Interviewer: The target is phosphinothricin N-acetyltransferase from Suttonella, and the binder is a nanobody.
Target sequence: MTYQIRSYQPEDAAAIAEIFAYYVCHTTISFAETAPDAAQTAALAEDIRALSPYFVAELEGEVMGYAYAKPWGKMAGFARTYESTIYLRHSRDKALCKGMGEALYKALIEGIAAQSKVRSLYGVVVADNLPSHRLHEKLGFTKAAVLTDIGYKQGQWLDLWYWRYDFY
Starting nanobody, numbered sequentially along the chain shown: QVQLQESGGGLVQAGGSLRLSCAASGNISSIFGMGWYRQAPGKEREFVAGIFDTSTFYADSVKGRFTISRDNAKNTVYLQMNSLKPEDTAVYYCAARVAGVSGNYWGQGTQVTVSS

Co-folded model of the target and the binder:
Amino acid sequence: MTYQIRSYQPEDAAAIAEIFAYYVCHTTISFAETAPDAAQTAALAEDIRALSPYFVAELEGEVMGYAYAKPWGKMAGFARTYESTIYLRHSRDKALCKGMGEALYKALIEGIAAQSKVRSLYGVVVADNLPSHRLHEKLGFTKAAVLTDIGYKQGQWLDLWYWRYDFY
Amino acid sequence: QVQLQESGGGLVQAGGSLRLSCAASGNISSIFGMGWYRQAPGKEREFVAGIFDTSTFYADSVKGRFTISRDNAKNTVYLQMNSLKPEDTAVYYCAARVAGVSGNYWGQGTQVTVSS
């Protein structure tokens, strides 16, 4: 039994909201203080899908992770630079979901290449998220920047690392 | 290292067909995506078609006319180009995306010219 990578469907929004809420409420991995609900997640997904592929990983009918990207900023000059988002369900069976983050990210990279003129993709990772750093390195991203003490959560100052992937 | 060798380009009249091939060699176990790009004179190289796992992707300008396929035993991808138009005239490049390295490995390119 193995997971499958597929395109987001509106029915996935509740599971995606649940996945993200864990990281918002219980970790410093996301700097958000409150998590969007399913309806907010679905609305955001429609905006994202206009500009980027949106993939989920599914195991036996359950969404176990998701990935998408969006332009770095709203100004036209950022249209060819994207920032990725990838999250995996924290309670997932790690043996059954082995390699799932890599598979999601590879699908995202290929999907962006296929439907856009995006030149580079940035992953933004809090310093303590070692699994995410290893994933970015494994996929060929390189460290582009470190911003120290840029975020504050759970009583501590947090650093962000910026990982860059070049499409060409 | 990965090396890519394209073949199958040439001159064809509008409405005709060509089939491009791209053979991959070297450290091919790390390849996770392969595809085709093209570049007309004075323009940026642009995506044409790609294959990743069991999924295929196509630029809007070629959907319905071009088909990408893969022969894993030969480490070769193909681009079947039907209903060719003068606008399809370009150098076609095979590309391979490899785990652990940003960007593509590129072939040398093969010229496709579609005359009216």
Structures and outcomes alike are computed, not measured: each effect comes from comparing how a structure prediction model rates the interfaces. Round one changes Ala99 to Glu, in CDR3. What happens?

Designer: The substitution is predicted to leave binding about the same, so the template stays as it was. Ala99 only grazes the target's Lys106 and Lys138. Glu99 packs against Lys106 and forms a salt bridge with it. Opposite charges suit each other here, yet the new contact brings no clear gain by itself.

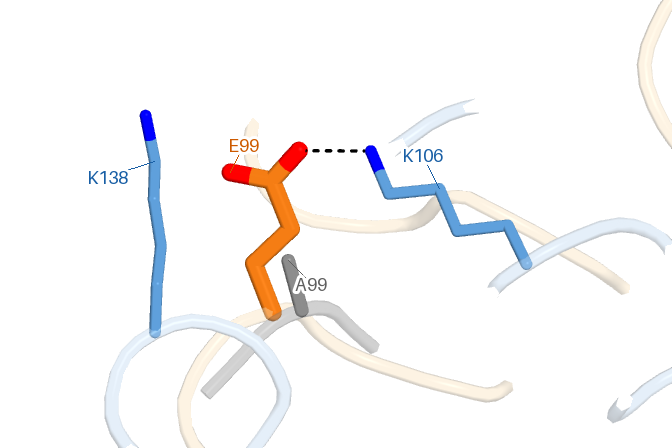
Ala99 to Glu, with the old side chain in gray, the new one in orange and the target's Lys106 and Lys138 in blue. Each close-up shows one of several predicted models, with close polar atoms joined by dashes; the description keeps to bonds found in a majority of the models.

Interviewer: Round two pairs Phe57 to Val, in CDR2, with Ser102 to Met, in CDR3. How does the pair do?

Designer: It is predicted to impair binding severely, and the template is kept. In the template, Phe57 packs on the target's Ala114, while the side chain of Ser102 hydrogen-bonds to the backbone of Gly140 and Asp166 and the residue packs on Tyr165 and Asp166. Neither replacement is placed reliably by the model. Methionine's side chain is a poor substitute for serine's hydroxyl in hydrogen bonding, which may contribute, but the pair can't be split into separate effects.

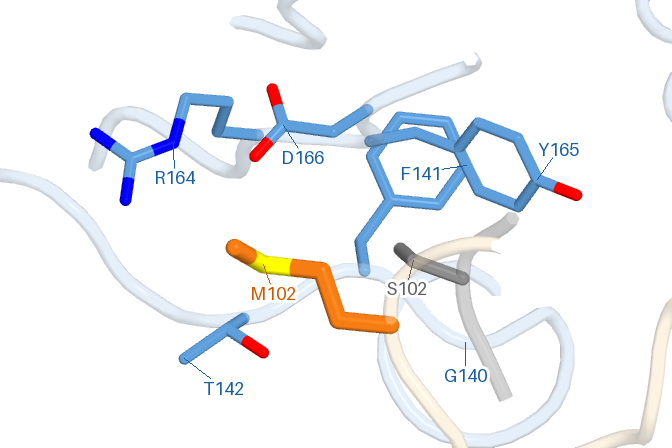
Ser102 to Met, near the target's Gly140, Phe141, Thr142, Arg164, Tyr165 and Asp166.

Interviewer: In round three, Gly33 in CDR1 becomes Ala. Does the template change?

Designer: No, the substitution ranks about level with it. Gly33 lightly touches the target's Glu110, and Ala33 packs against it. Elsewhere, the binder's Tyr37 and Trp106 lose their packing on Tyr168, and Arg97 loses its packing on Tyr165. The small gain may simply be offset by those losses.

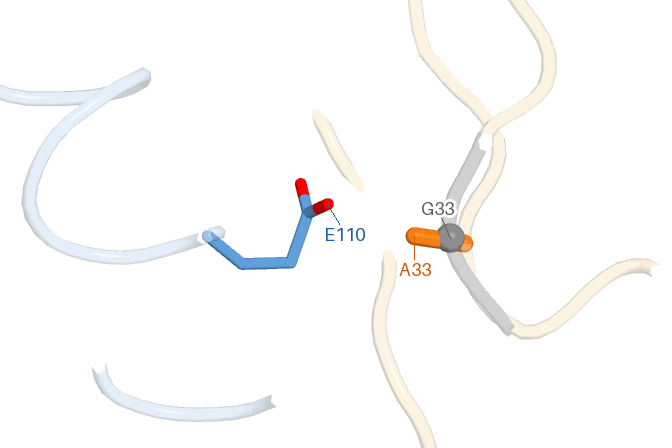
Gly33 to Ala, beside the target's Glu110.

Interviewer: Round four takes Ser55 to Leu, in CDR2. What is the verdict?

Designer: It is predicted to improve binding, so Leu55 joins the template. Ser55 has no lasting contact with the target, whereas Leu55 packs on the target's Phe55, in a strand. The binder's Phe57 also gains packing on Phe55 and Glu110. Some contacts disappear: Tyr37 and Trp106 on Tyr168, and the hydrogen bond from Asn104 to the backbone of Phe167. A likely reason for the net gain is that a larger, nonpolar side chain suits an aromatic neighbor better than a small polar one.

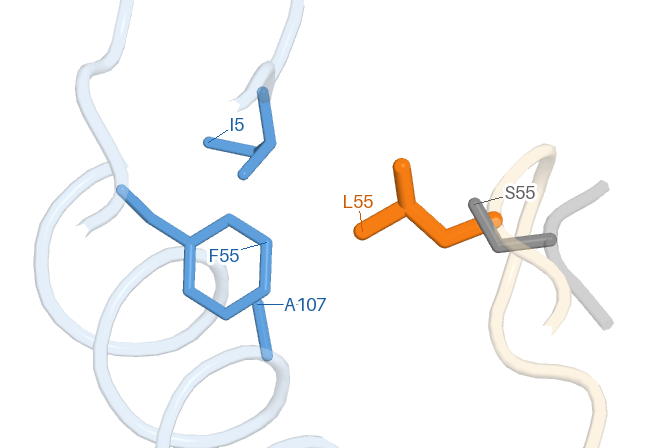
Ser55 to Leu, with the target's Ile5, Phe55 and Ala107.

Interviewer: Round five returns to Gly33 to Ala, now with Leu55 in place. Does the new background matter?

Designer: Apparently not: the predicted affinity is again about the same, and Gly33 stays. Ala33 packs on the target's Glu110 as before, but the neighboring Phe32 loses its own packing on that residue. One contact may be standing in for another.

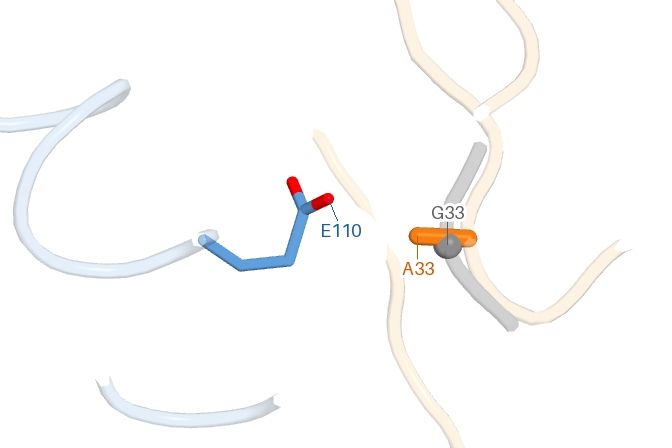
Gly33 to Ala in the Leu55 background, beside the target's Glu110.

Interviewer: Round six combines Leu55 to Asp with Ser102 to Lys. Where does that land?

Designer: Far below the template, which keeps Leu55 and Ser102. Leu55 had been packing on the target's Phe55, and Ser102 had been hydrogen-bonding to the backbone of Gly140 and Asp166. The model finds no trustworthy position for either new residue. A charged aspartate is probably a poor match for the aromatic Phe55, though the round does not show which substitution does the harm.

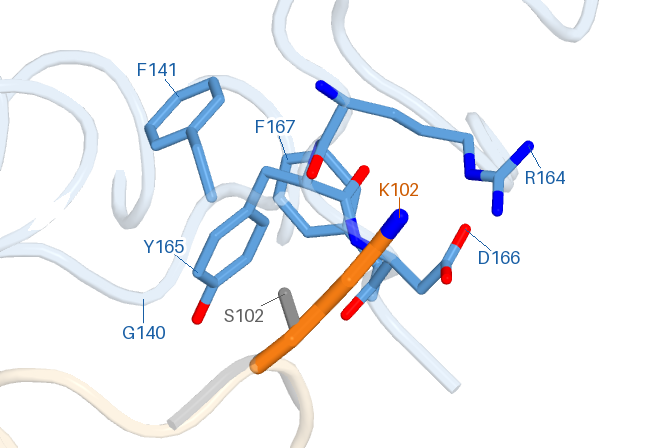
Ser102 to Lys, laid onto the earlier design's pose, with the target's Gly140, Phe141, Arg164, Tyr165, Asp166 and Phe167.

Interviewer: Round seven joins Gly33 to Ser with Ala99 to Glu. Do they work together?

Designer: They do: the pair is expected to enhance affinity, and both enter the template. Ser33 hydrogen-bonds to the target's Glu110, which Gly33 only brushed. Glu99 packs on Lys106 and makes a salt bridge with it, although it also sits near the like-charged Glu102. Phe32 and Phe52 lose packing on Glu110, and Leu55 loses its packing on Phe55. The new polar and charged contacts plausibly outweigh those losses, but the credit belongs to the pair.

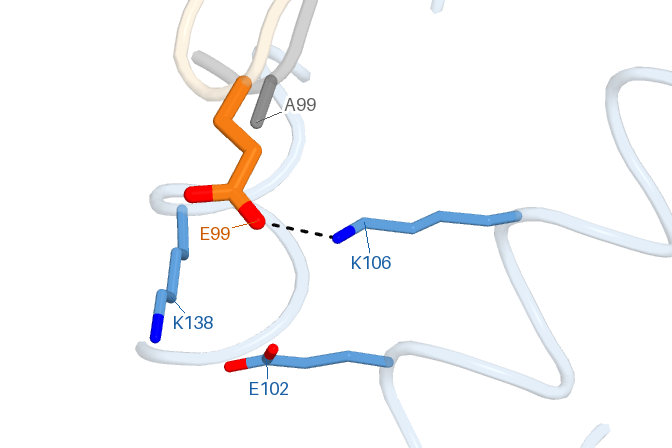
Ala99 to Glu, with the target's Glu102, Lys106 and Lys138.

Interviewer: Round eight works within CDR2: Phe52 to Arg and Phe57 to Leu. What comes of it?

Designer: The double substitution is expected to hurt badly, so both phenylalanines remain. Phe52 packs on the target's Ala103, Lys106 and Ala107; Arg52 keeps only Lys106. Leu57 holds on to Glu110 and Ala114 but gives up Phe55 and Gly111. The whole pose shifts too, costing Phe47 its packing on Ala113 and Leu55 its packing on Ile5. Arginine and Lys106 are both positively charged, which may be part of the problem.

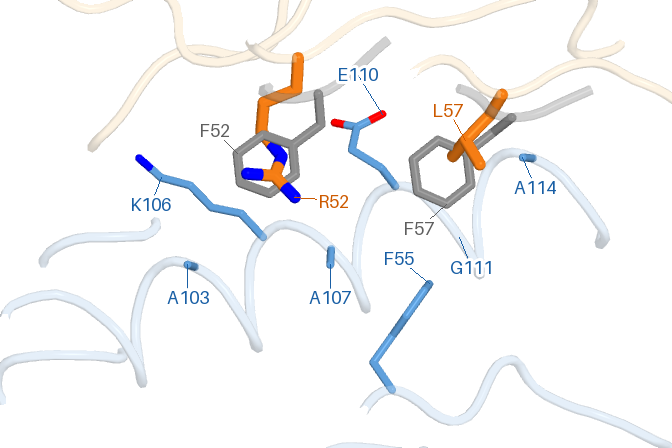
Phe52 to Arg and Phe57 to Leu, with the target's Phe55, Ala103, Lys106, Ala107, Glu110, Gly111 and Ala114.

Interviewer: Round nine changes Leu55 to Gly and nothing else. How much does that matter?

Designer: A great deal: it ranks far worse, and Leu55 stays. In the current template Leu55 packs on the target's Ile5, and Gly55 has no lasting contact at all. Phe52 also loses its packing on Ala103. Glycine has no side chain to cover a nonpolar neighbor, the likeliest reason for the drop. As a single substitution, this ties the loss to position 55.

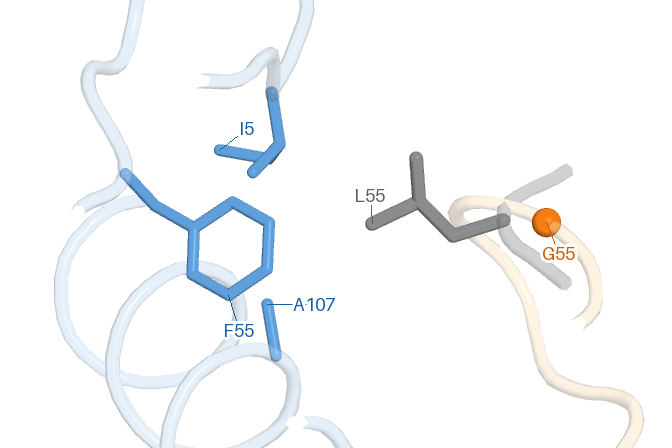
Leu55 to Gly, with the target's Ile5, Phe55 and Ala107.

Interviewer: Round ten brings in two histidines, Ser33 to His and Gly100 to His. Is the template replaced?

Designer: No, the pair ranks worse. The listed contacts look mostly intact: His33 keeps the hydrogen bond to the target's Glu110 and adds packing, while position 100 keeps its backbone-to-backbone hydrogen bond with Lys138 and also packs on it. The one recorded loss is Arg97's packing on Ile109. That hardly accounts for the result, so the cause stays open.

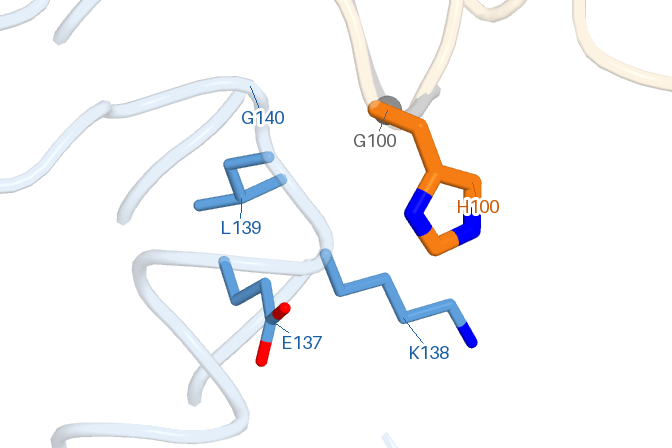
Gly100 to His, with the target's Glu137, Lys138, Leu139 and Gly140.

Interviewer: Round eleven stays in CDR1, with Phe32 to Tyr and Ser33 to Asn. What is the effect?

Designer: The two together are predicted to impair binding, and the template holds. Tyr32 still packs on the target's Lys106, as Phe32 did. Asn33 keeps the hydrogen bond to Glu110 and packs on it as well. Nothing in these contacts explains the decline.

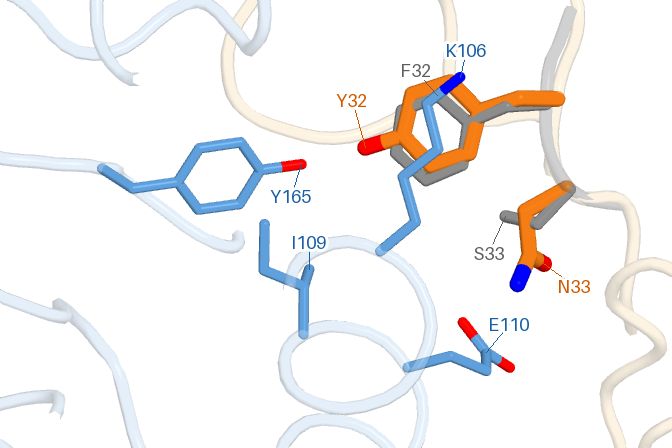
Phe32 to Tyr and Ser33 to Asn, with the target's Lys106, Ile109, Glu110 and Tyr165.

Interviewer: Round twelve tries Ser33 to Phe alongside Tyr58 to Phe, in CDR2. Better or worse?

Designer: Far worse, by prediction, so Ser33 and Tyr58 are retained. Phe33 packs on the target's Glu110 but loses serine's hydrogen bond, as expected of a side chain with no polar group. Position 58 grazes Ala114 before and after. Arg97 gains packing on Glu110 but loses its packing on Ile109 and its hydrogen bond to Tyr165, while Tyr37 regains Tyr168. The lost polar contacts may explain much of the drop, though the pair was not separated.

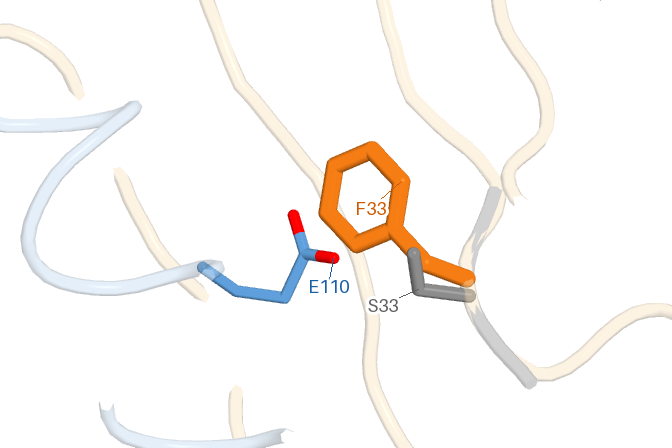
Ser33 to Phe, beside the target's Glu110.

Interviewer: Round thirteen moves to CDR3, with Glu99 to Trp and Ser102 to Lys. What does the prediction say?

Designer: Affinity is expected to fall sharply, and the template is unchanged. Tryptophan cannot replace Glu99's salt bridge with the target's Lys106, because it carries no charge. Ser102's hydrogen bonds to the backbone of Gly140 and Asp166 are no longer seen either. Neither new side chain settles into a dependable position, so the division of blame is unknown.

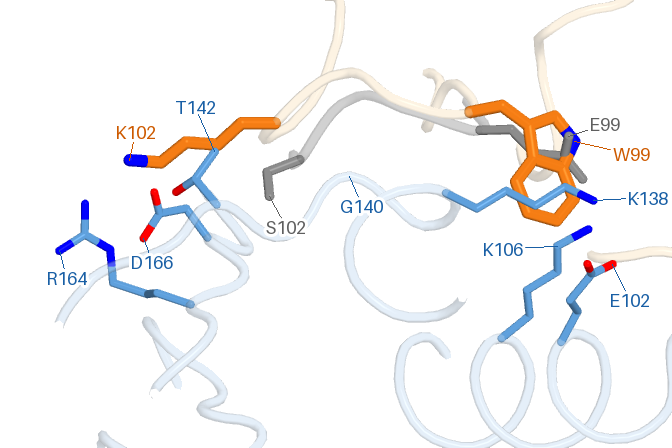
Glu99 to Trp and Ser102 to Lys, with the target's Glu102, Lys106, Lys138, Gly140, Thr142, Arg164 and Asp166.

Interviewer: Round fourteen pairs Phe52 to Val with Val101 to Gln, in CDR3. Does this one change the template?

Designer: Yes, it ranks better, and both substitutions are carried forward. Val52 packs on the target's Lys106 and Glu110, where Phe52 had touched Ala103, Lys106 and Ala107. Gln101 merely skims Leu139, Gly140 and Tyr165, just as Val101 did. A smaller nonpolar side chain may fit better at position 52, but the contacts do not prove it, and the two effects are not isolated.

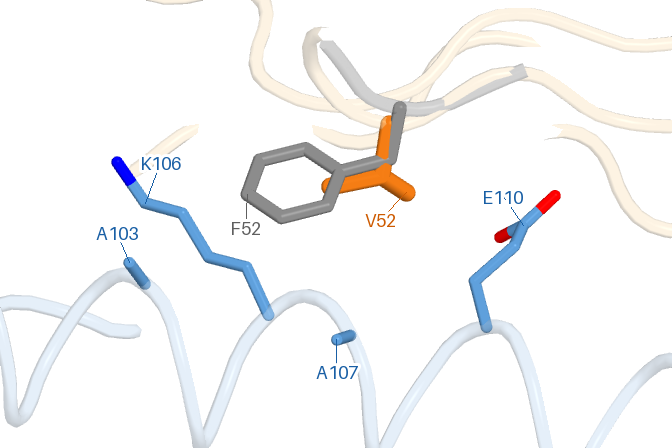
Phe52 to Val, with the target's Ala103, Lys106, Ala107 and Glu110.

Interviewer: Round fifteen is Tyr58 to Met. Any difference?

Designer: Practically none is predicted, so Tyr58 stays. Tyrosine barely reaches the target's Ala114, and methionine makes no lasting contact. With so little at stake in the interface, a neutral result is unsurprising.

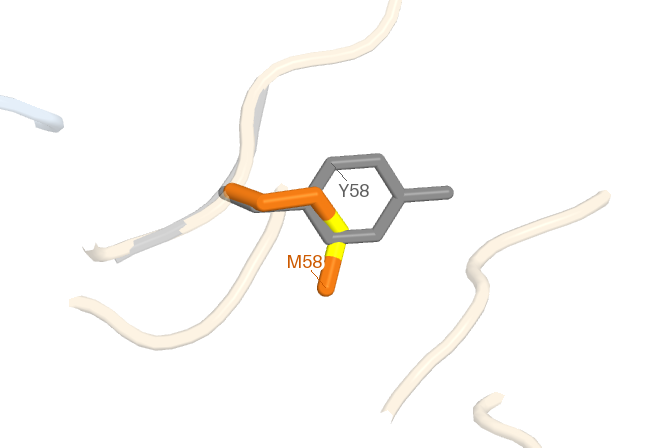
Tyr58 to Met, where no target residue is close enough to be drawn.

Interviewer: Which design ends up as the best?

Designer: The one from round fourteen, carrying Gly33 to Ser, Phe52 to Val, Ser55 to Leu, Ala99 to Glu and Val101 to Gln. It is predicted to bind far better than the starting nanobody.
Final design: QVQLQESGGGLVQAGGSLRLSCAASGNISSIFSMGWYRQAPGKEREFVAGIVDTLTFYADSVKGRFTISRDNAKNTVYLQMNSLKPEDTAVYYCAARVEGQSGNYWGQGTQVTVSS

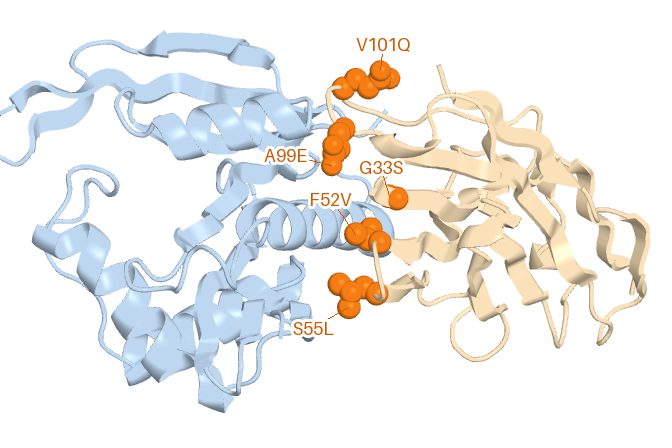
The whole final complex, with the target in pale blue, the binder in pale orange and the side chains that differ from the start as orange spheres.

Interviewer: So what does this target want from a binder?

Designer: The clearest lesson is at position 55. The predictions favor a nonpolar side chain near the target's Ile5 and Phe55: leucine helps, and going back to glycine alone is very costly. Aspartate also fares badly, though only in a pair.

Around the target helix holding Lys106 and Glu110, they favor matched polarity and charge. Serine at 33 can hydrogen-bond to Glu110, and glutamate at 99 can pair with Lys106. The two help together; glutamate alone was neutral on the starting design, and serine was never tested alone. Alanine at 33 is neutral, while histidine, asparagine and phenylalanine there all appear in losing pairs.

At 52, valine is favored alongside glutamine at 101, whereas arginine facing Lys106 belongs to a poor pair. Phe57 is best kept, since valine and leucine both accompany large losses. So is Ser102, which reaches the backbone of Gly140 and Asp166: every pair replacing it with methionine or lysine is far worse, though its own share is unproven. Position 58 looks tolerant of methionine.

Arg97, which forms a salt bridge with Glu110, and Glu44, which pairs with Arg80 and Lys117, were never varied. Keeping them is sensible, but their importance is inferred from contacts alone.